# Reading a nanobody interface on a bacterial nucleotidyltransferase domain

The target, a bacterial nucleotidyltransferase domain-containing protein: MLTDDMKEELVGRIKSAERIDKIFLFGSEAAGTAGPGSDIDLLVVLDKMTMPSSFQERSANYLLISRAIRDIEKKHPIDLLVYTRPEFEKIKASGSLFVQRVLREGIELS

The starting nanobody: QVQLVETGGGLVQPGGSLRLSCTASGFTGFIYMMTWYRQAPGKQRELVAVIEILLDEINYTDSVRGRFTISRDNTKNMVYLQMNSLKPEDTAVYYCNVFFNSSWGQGTQVTVSS

Structure prediction before any mutation:
């Protein structure tokens, strides 16, 4: 189970790396069903208004956040998603069942 | 922990077609992006195609645009690369991967030769 101190540390590191719109914790940690070896599932929405135009640009956004939390990731596996605001809005508008579940069952940490 | 298996490579004449398959196993989460890369002898591994599943966006490197098609089977964590109008410069080992996984499969050899 992810502690409140660890949640605060994750949020602090992520916000130090970039301007952030939202951080969602989802999956088993958010549902309270995490067991030993469960991953930490995070979806980070950057406070950027651009739609990435290339795989490289999208990858750079991911790496900004991934590097900030790397030391925690070494101890606690983290599944990380990183999107800009227009990317997240597009996914929400698509009716994605995954995003609906994140919004319904996830915990906003930011 | 993710295992990637590429199949479908082979020897083909210029102008021919091949269909590559990629199976990702050992993955317990949602696969958000699947990629194809290739590596020719003496060259760096290069991106060929990517499909971003949540955004429903597909990108290709310029040299394959219009000839290659990436697609997926939504039910099986499988991705495909249909390669048409193959050229000698497409000769390479082809690899698939999932979003920022650091491990690679063995790849599948594609050889385009007369």
């Amino acid at each position: 189970m992810l502690t409140d101190d660890m949640k605060e540390e994750l949020v602090g590191r992520i916000k130090s790396a970039e301007r952030i719109d939202k951080i969602f914790l989802f999956g088993s940690e958010a549902a309270g069903t995490a067991g030993p070896g469960s991953d930490i599932d995070l979806l980070v929405v950057l406070d950027k208004m651009t739609m990435p135009s290339s795989f490289q640009e999208r990858s750079a956004n991911y790496l900004l956040i991934s590097r900030a939390i790397r030391d925690i990731e070494k101890k606690h596996p983290i599944d990380l998603l990183v999107y800009t605001r227009p990317e997240f809005e597009k996914i929400k508008a698509s009716g994605s069942l995954f995003v609906q579940r994140v919004l319904r069952e996830g915990i906003e940490l930011s | 922990q993710v295992q990637l298996v590429e199949t479908g490579g082979g020897l083909v004449q210029p102008g021919g077609s091949l269909r590559l398959s990629c199976t990702a196993s050992g993955f317990t989460g949602f696969i958000y992006m699947m990629t194809w890369y290739r590596q020719a002898p003496g060259k760096q591994r290069e991106l060929v195609a990517v499909i971003e599943i949540l955004l429903d966006e597909i990108n290709y490197t310029d040299s394959v645009r219009g000839r290659f098609t990436i697609s997926r089977d939504n039910t099986k964590n499988m991705v495909y690369l249909q390669m048409n109008s193959l050229k000698p410069e497409d000769t390479a080992v082809y690899y698939c991967n999932v979003f920022f996984n650091s491990s690679w499969g063995q790849g599948t050899q594609v050889t385009v030769s007369s």

The site combines helical target residues (Phe55, Arg58, Tyr62, Glu87, Lys90, Ile91 and Phe98) with Leu81 and Tyr83 on a strand, giving a largely hydrophobic surface interrupted by charges. All structures and binding effects here are computed predictions, and none is an experimental finding.

Numbering runs sequentially along each chain, without an antibody scheme, and residues belong to the nanobody unless assigned to the target. Each round mutates the parent, the best design so far, which is replaced only when a variant improves on it.

## Round 1: p.Leu54Ala

Leu54, in CDR2, rests against target Tyr83, Ile91 and Phe98. Is it true that p.Leu54Ala would leave predicted binding unaffected?

No, binding is predicted to drop. The variant has no reliable pose, but alanine is probably too short to fill this hydrophobic patch.

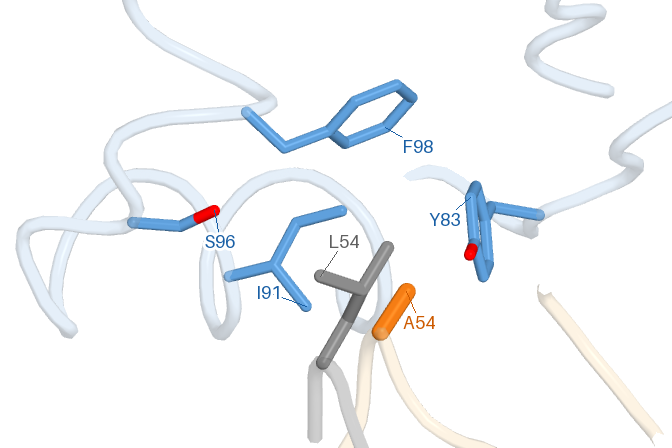
Mutation p.Leu54Ala by target Tyr83, Ile91 and Phe98, with the old side chain gray, the new one orange and target residues blue. Each close-up shows one of several predicted models, with close polar atoms joined by dashes; the text counts only contacts that most of the models share.

## Round 2: p.Tyr32Lys/p.Leu54Val

Tyr32, in CDR1, lies on target Leu81 and Phe98, the latter shared with Leu54. Suppose we are deciding whether to order p.Tyr32Lys/p.Leu54Val: is it predicted to bind better or worse than the parent?

Far worse, by prediction, and its placement is uncertain. Lysine brings charge to an oily surface and valine shortens the reach, so either could be responsible.

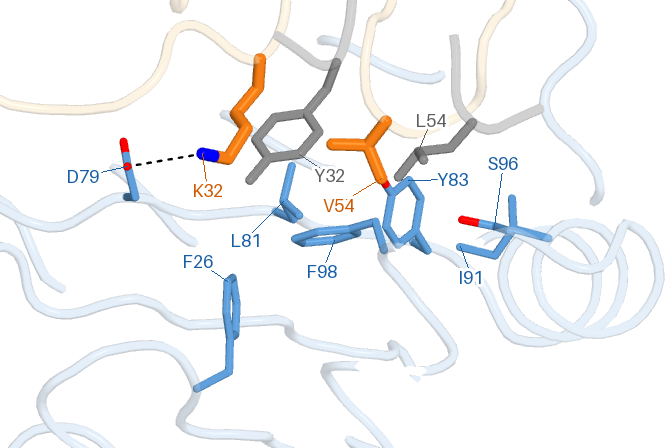
Mutations p.Tyr32Lys/p.Leu54Val by target Leu81, Tyr83, Ile91 and Phe98.

## Round 3: p.Leu55Ile

Leu55, in CDR2, nestles among target Tyr83, Glu87, Lys90 and Ile91. Would p.Leu55Ile be expected to bind less well than the parent?

Yes, much weaker binding is predicted, with no trustworthy pose. Isoleucine matches leucine in size but branches nearer the backbone, which suggests that shape matters here.

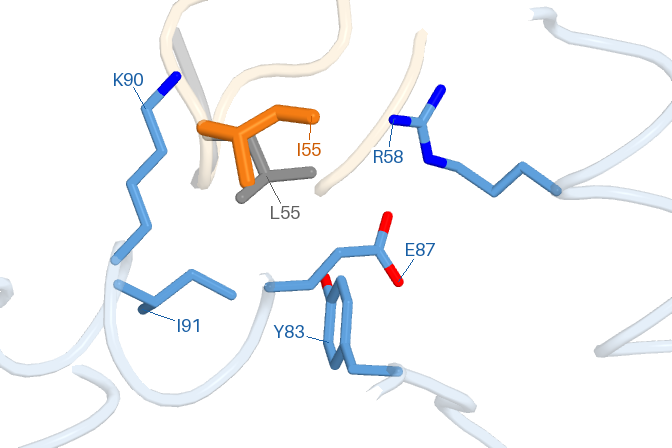
Mutation p.Leu55Ile, laid onto the parent's pose, by target Tyr83, Glu87, Lys90 and Ile91.

## Round 4: p.Glu57Pro

Glu57, in CDR2, forms salt bridges with target Arg58 and Lys90. Would p.Glu57Pro leave modelled binding as it is?

No, predicted binding falls steeply, and the complex cannot be modelled with confidence. Proline removes the negative charge and constrains the backbone, and both may contribute.

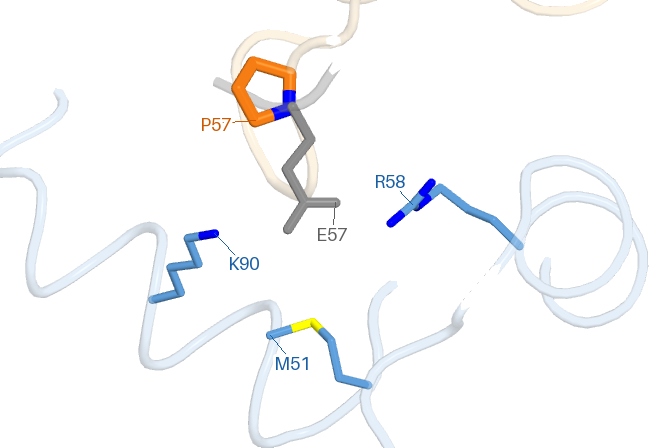
Mutation p.Glu57Pro, laid onto the parent's pose, by target Arg58 and Lys90.

## Round 5: p.Phe30Met

Phe30, in CDR1, leans on target Phe98. If we order p.Phe30Met, should we expect a better or a worse binder?

Worse; computed binding drops, and no dependable pose emerges. Methionine is hydrophobic too, but its flexible chain may brace the target's ring less firmly.

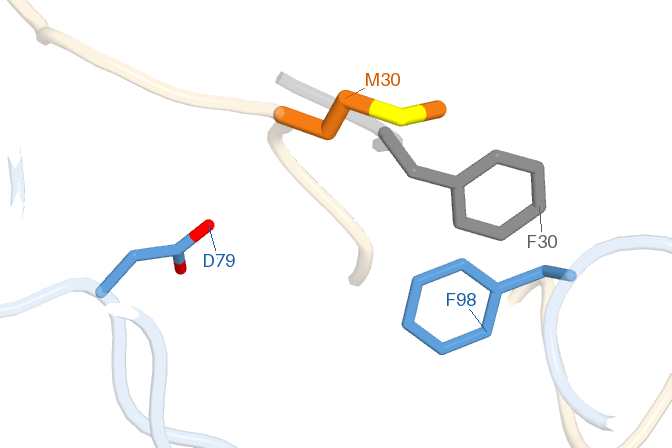
Mutation p.Phe30Met by target Asp79 and Phe98.

## Round 6: p.Glu52Ile/p.Phe100Tyr

Glu52, in CDR2, hydrogen-bonds to target Tyr83, while Phe100, in CDR3, sits against target Tyr62. Would weaker binding be expected from p.Glu52Ile/p.Phe100Tyr?

Yes, weaker binding is expected, and the pose is in doubt. Isoleucine cannot make glutamate's hydrogen bond, but this round does not separate the two mutations.

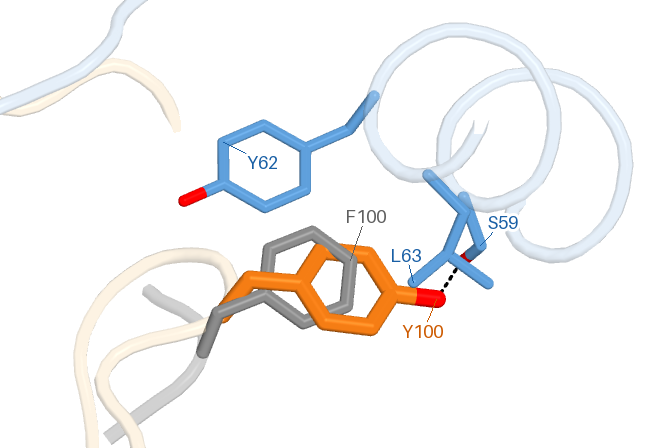
Mutation p.Phe100Tyr by target Ser59, Tyr62 and Leu63.

## Round 7: p.Tyr32Phe

Tyr32 meets target Leu81 and Phe98. Is it true that removing its hydroxyl with p.Tyr32Phe would make no difference?

No, binding is predicted to rise, and this variant becomes the parent. Phe32 keeps the same partners, though Phe99 loses touch with target Tyr62. The contacts do not explain the gain; perhaps a plain ring is cheaper to bury than one carrying a hydroxyl.

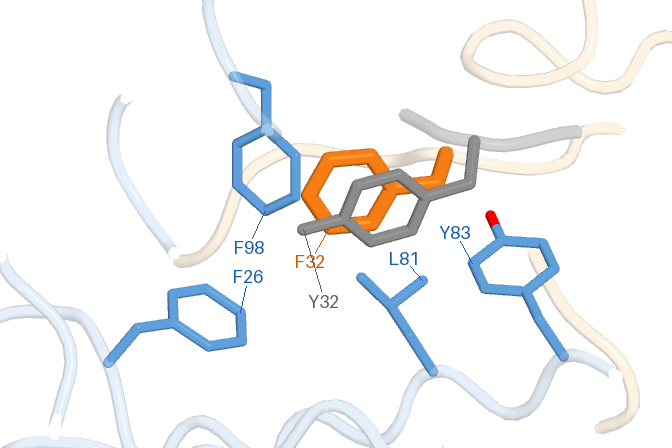
Mutation p.Tyr32Phe by target Leu81, Tyr83 and Phe98.

## Round 8: p.Phe99Asn/p.Phe100Tyr

In this parent's CDR3, Phe99 has no consistent partner, and Phe100 touches target Phe55, Ser59 and Tyr62. Weighing an order for p.Phe99Asn/p.Phe100Tyr, do we expect better or worse binding?

Far better; modelled binding improves greatly, and both mutations carry forward. Tyr100 lies against target Ser59 and Tyr62 and hydrogen-bonds to the serine. Asn99 has no steady contact, and Glu52 parts from target Tyr83. The new hydrogen bond may help, as may replacing an idle hydrophobic ring, but neither mutation is tested alone.

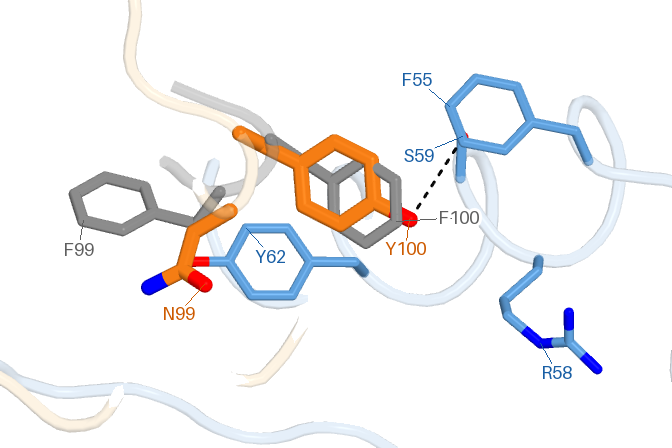
Mutations p.Phe99Asn/p.Phe100Tyr by target Phe55, Arg58, Ser59 and Tyr62.

## Round 9: p.Ile53Val

Ile53, in CDR2, makes no lasting contact with the target. Would p.Ile53Val be predicted to bind less well?

No, comparable binding is predicted, and the parent stays. Val53 also stays clear of the target, so the missing methyl group probably matters little.

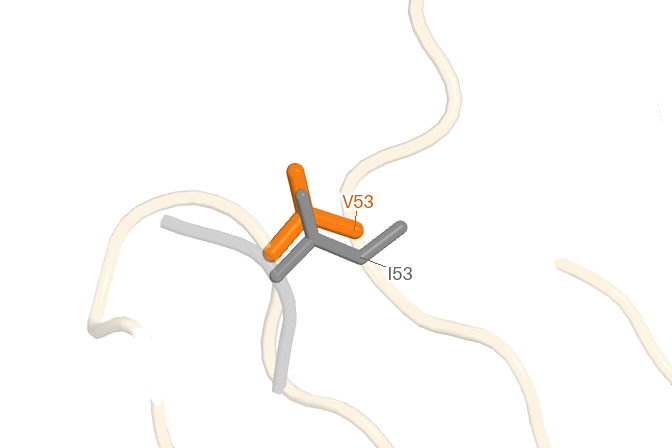
Mutation p.Ile53Val, with no target residue close enough to draw.

## Round 10: p.Glu52Asp

Glu52 now lies against target Arg58 and forms a salt bridge with it. Is computed binding indifferent to p.Glu52Asp, which keeps the charge?

No, predicted binding drops. Asp52 retains the bridge and hydrogen-bonds to target Tyr83, and Tyr100 reaches target Phe55. However, Asp52 no longer packs against the arginine, nor does Leu55, and Tyr37 leaves target Phe55. The lost packing seems to outweigh the gains.

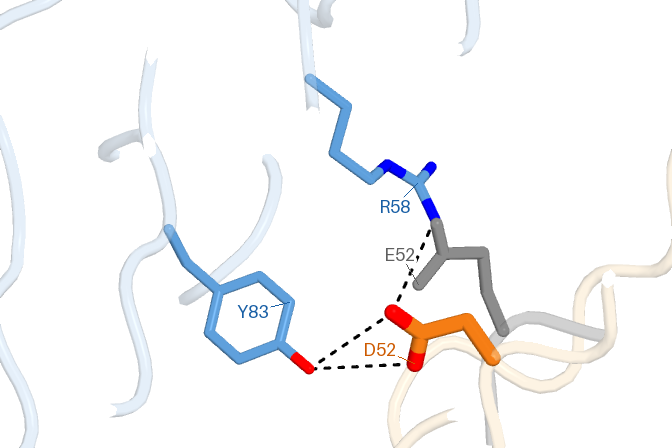
Mutation p.Glu52Asp by target Arg58 and Tyr83.

## Round 11: p.Glu52Tyr

Mutation p.Glu52Tyr puts a neutral ring in place of the glutamate paired with target Arg58. Would we be ordering a variant predicted to bind better, or worse?

Better; computed binding improves, making this the parent. Tyr52 rests on the arginine without a salt bridge, while Thr35 and Tyr37 lose contact with target Phe55. A broad aromatic face may suit arginine's flat, charged end, possibly through a cation–π interaction.

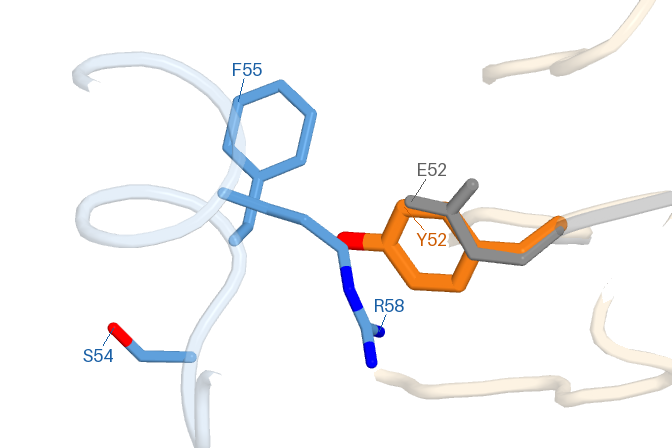
Mutation p.Glu52Tyr by target Phe55 and Arg58.

## Round 12: p.Gly29Ser/p.Tyr52His

Gly29, in CDR1, only grazes target Asp39 and Asp79, and Tyr52 lies on target Arg58. Would one anticipate a loss from p.Gly29Ser/p.Tyr52His?

Yes, weaker binding is predicted. Ser29 touches and hydrogen-bonds to target Asp79, and His52 does likewise with target Arg58, but the Phe30 backbone loses its hydrogen bond to that aspartate. The smaller ring or a shifted CDR1 could be at fault; new hydrogen bonds alone guarantee nothing.

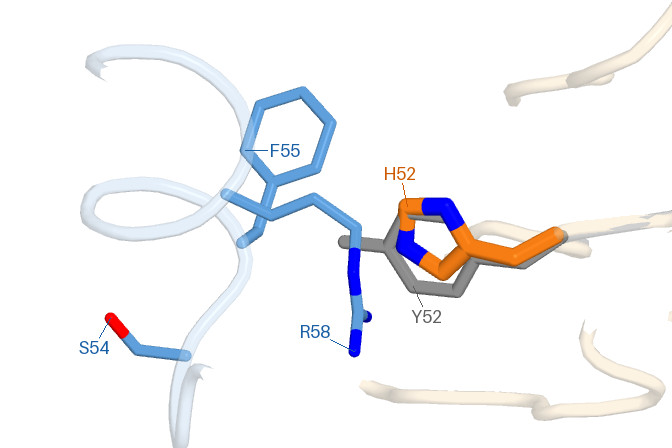
Mutation p.Tyr52His by target Phe55 and Arg58.

## Round 13: p.Tyr52Leu/p.Leu55Val

Tyr52 and Leu55 both touch target Arg58, and Leu55 also meets target Tyr83, Glu87, Lys90 and Ile91. Is it true that p.Tyr52Leu/p.Leu55Val would leave modelled binding unchanged?

No, binding is predicted to fall sharply. Leu52 still touches the arginine, but Val55 holds no steady contact. Phe30 loses its backbone bond to target Asp79, and Phe32 leaves target Tyr62. Vacating Leu55's niche is a plausible cause, though the ring at 52 disappears too.

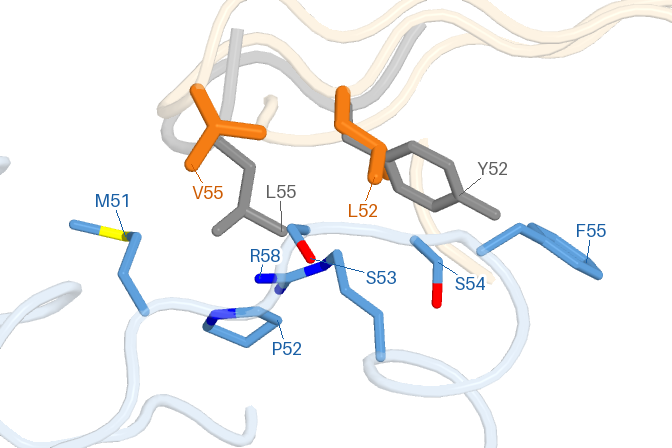
Mutations p.Tyr52Leu/p.Leu55Val, with the parent laid onto the new pose, by target Phe55 and Arg58.

## Round 14: p.Tyr52Ile

Mutation p.Tyr52Ile exchanges the ring on target Arg58 for a branched aliphatic chain. Should we order it expecting better binding, or worse?

Much worse, as modelled. Ile52 reaches the arginine, but Leu55 loses target Arg58 and Tyr83, and Phe30's backbone bond to target Asp79 breaks. Position 52 appears to influence how the rest of the interface settles.

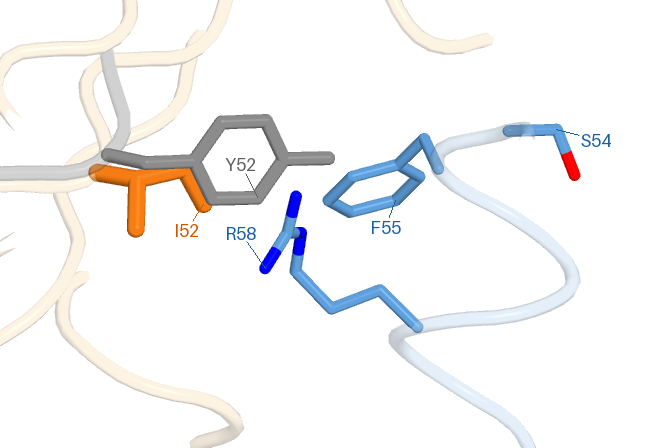
Mutation p.Tyr52Ile by target Phe55 and Arg58.

## Round 15: p.Phe30Leu/p.Leu54Phe

Phe30 touches target Phe98 and bonds through its backbone to target Asp79; Leu54 covers target Tyr83, Ile91 and Phe98. Would p.Phe30Leu/p.Leu54Phe be expected to bind less well?

No, similar binding is expected, so the parent is kept. Leu30 preserves the backbone bond and meets target Asp79, Leu81 and Phe98. Phe54 lies on target Leu81 and Phe98, while Thr28 loses a hydrogen bond to target Asp39. The patch apparently accepts rearranged hydrophobic bulk, although the mutations may offset each other.

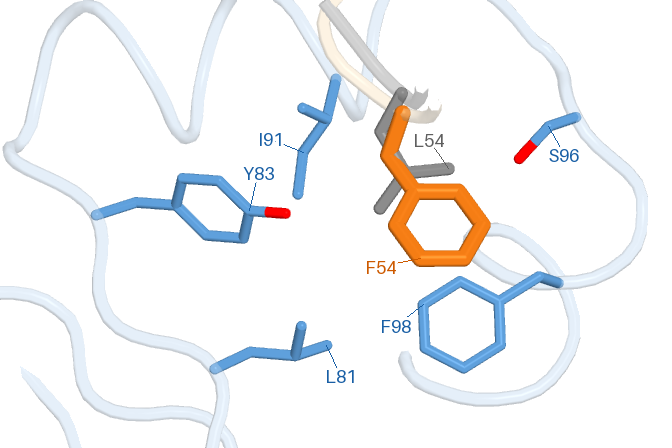
Mutation p.Leu54Phe by target Leu81, Tyr83, Ile91 and Phe98.

## Round 16: p.Phe32Met/p.Leu55Tyr

Phe32 now touches target Tyr62 and Leu81, and Leu55 sits among target Arg58, Tyr83, Glu87, Lys90 and Ile91. Would p.Phe32Met/p.Leu55Tyr leave predicted binding unaffected?

No, computed binding drops steeply. Met32 meets target Leu81 and Phe98. Tyr55 touches target Arg58, Lys90 and Ile91 and hydrogen-bonds to target Glu87. Tyr52 gains a hydrogen bond to target Arg58, and Tyr37 and Tyr100 reach target Phe55.

Against that, Phe30 and Tyr100 lose their hydrogen bonds, and neither Leu54 nor Tyr55 packs against target Tyr83. The bulkier residue at 55 may displace the binder, but the lost ring at 32 could matter as well.

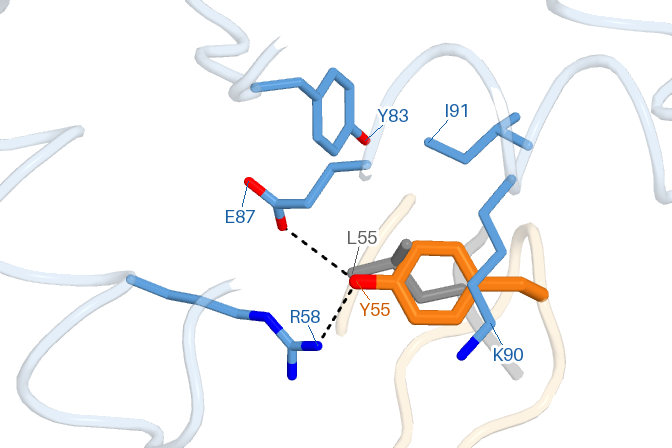
Mutation p.Leu55Tyr by target Arg58, Tyr83, Glu87, Lys90 and Ile91.

## Round 17: p.Tyr100Val

Tyr100 lies against target Ser59 and Tyr62 and hydrogen-bonds to the serine. If we order p.Tyr100Val, is it expected to bind better or worse?

Worse; predicted binding declines. Val100 touches target Tyr62 and Leu63, Thr35 and Tyr52 pick up target Phe55, and Leu55 loses target Arg58. The new contacts probably cannot replace the ring and its hydrogen bond.

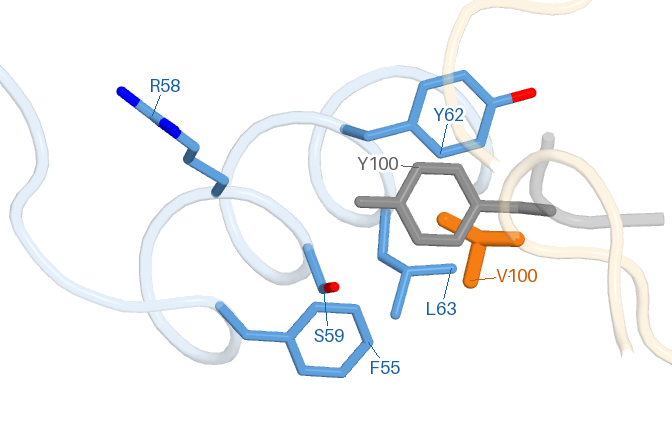
Mutation p.Tyr100Val by target Ser59, Tyr62 and Leu63.

## Round 18: p.Leu54Gly

Leu54 spans target Tyr83, Ile91 and Phe98. Would weaker binding be predicted for p.Leu54Gly?

Yes, a weaker binder is predicted. Gly54 merely brushes target Ile91 and Ser94, although Phe30 gains target Leu81. As with alanine, the patch is probably left underfilled.

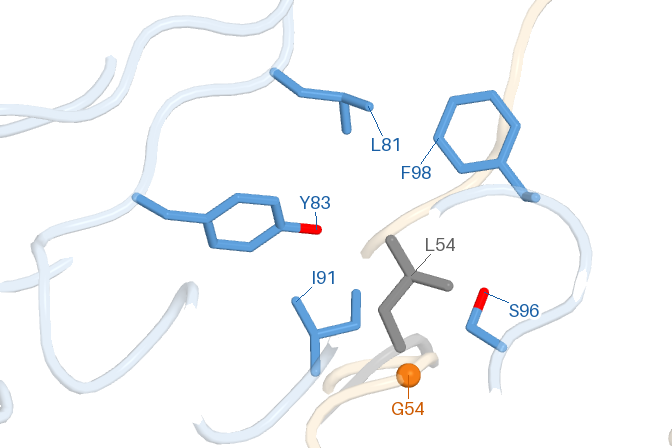
Mutation p.Leu54Gly by target Tyr83, Ile91 and Phe98.

## Round 19: p.Tyr52Val

Tyr52 rests on target Arg58. Is it true that p.Tyr52Val would leave computed binding intact?

No, binding is predicted to fall a long way. Val52 still touches the arginine, but Leu55 no longer does, and Leu54 leaves target Tyr83. As with isoleucine, a branched aliphatic residue seems to unsettle the neighbouring CDR2 contacts.

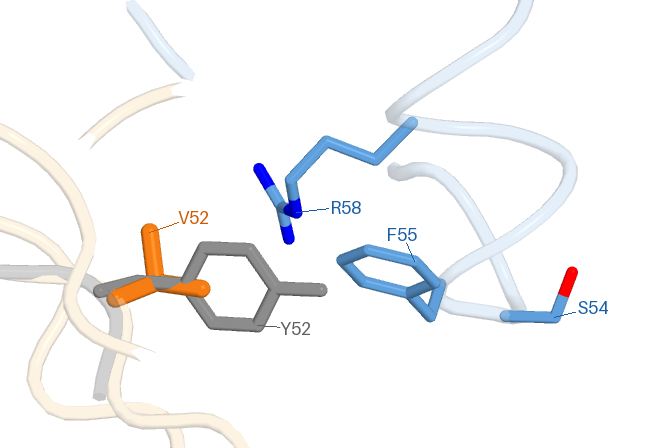
Mutation p.Tyr52Val by target Phe55 and Arg58.

## The resulting design

The best design comes from round 11 and carries p.Tyr32Phe/p.Glu52Tyr/p.Phe99Asn/p.Phe100Tyr. Its interface is modelled with confidence, and it is predicted to bind far better than the starting nanobody.

Its sequence: QVQLVETGGGLVQPGGSLRLSCTASGFTGFIFMMTWYRQAPGKQRELVAVIYILLDEINYTDSVRGRFTISRDNTKNMVYLQMNSLKPEDTAVYYCNVNYNSSWGQGTQVTVSS

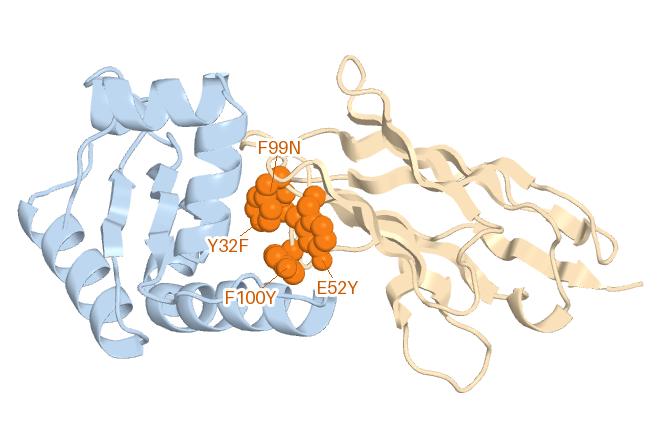
The final complex, with the target pale blue, the binder pale orange and side chains that differ from the start as orange spheres.

## What does this target want from a binder?

The predictions favor substantial hydrophobic side chains over target Leu81, Tyr83, Ile91 and Phe98. Phe30, Phe32 and Leu54 supply them, with Leu30 and Phe54 tolerated as a pair. Leucine is the preferred shape at 55, where every replacement tried, alone or paired, comes with a large predicted loss.

Around target Arg58, they favor tyrosine at 52 and keeping Glu57, which also pairs with target Lys90, though only proline is tried in its place. At target Ser59 and Tyr62, they favor the ring and hydrogen bond of Tyr100, accompanied by Asn99. Met33, Leu47 and Val50 cover target Phe55, and Thr28 and the Phe30 backbone bond to target Asp39 and Asp79, but these contributions are not tested in isolation.

The predictions argue against tiny residues at 54, methionine at 30, proline at 57, valine at 100, aspartate at 52 and branching next to the backbone at 52 or 55. Above all, they favor preserving the fit of CDR2 over adding hydrogen bonds that come at the cost of existing contacts.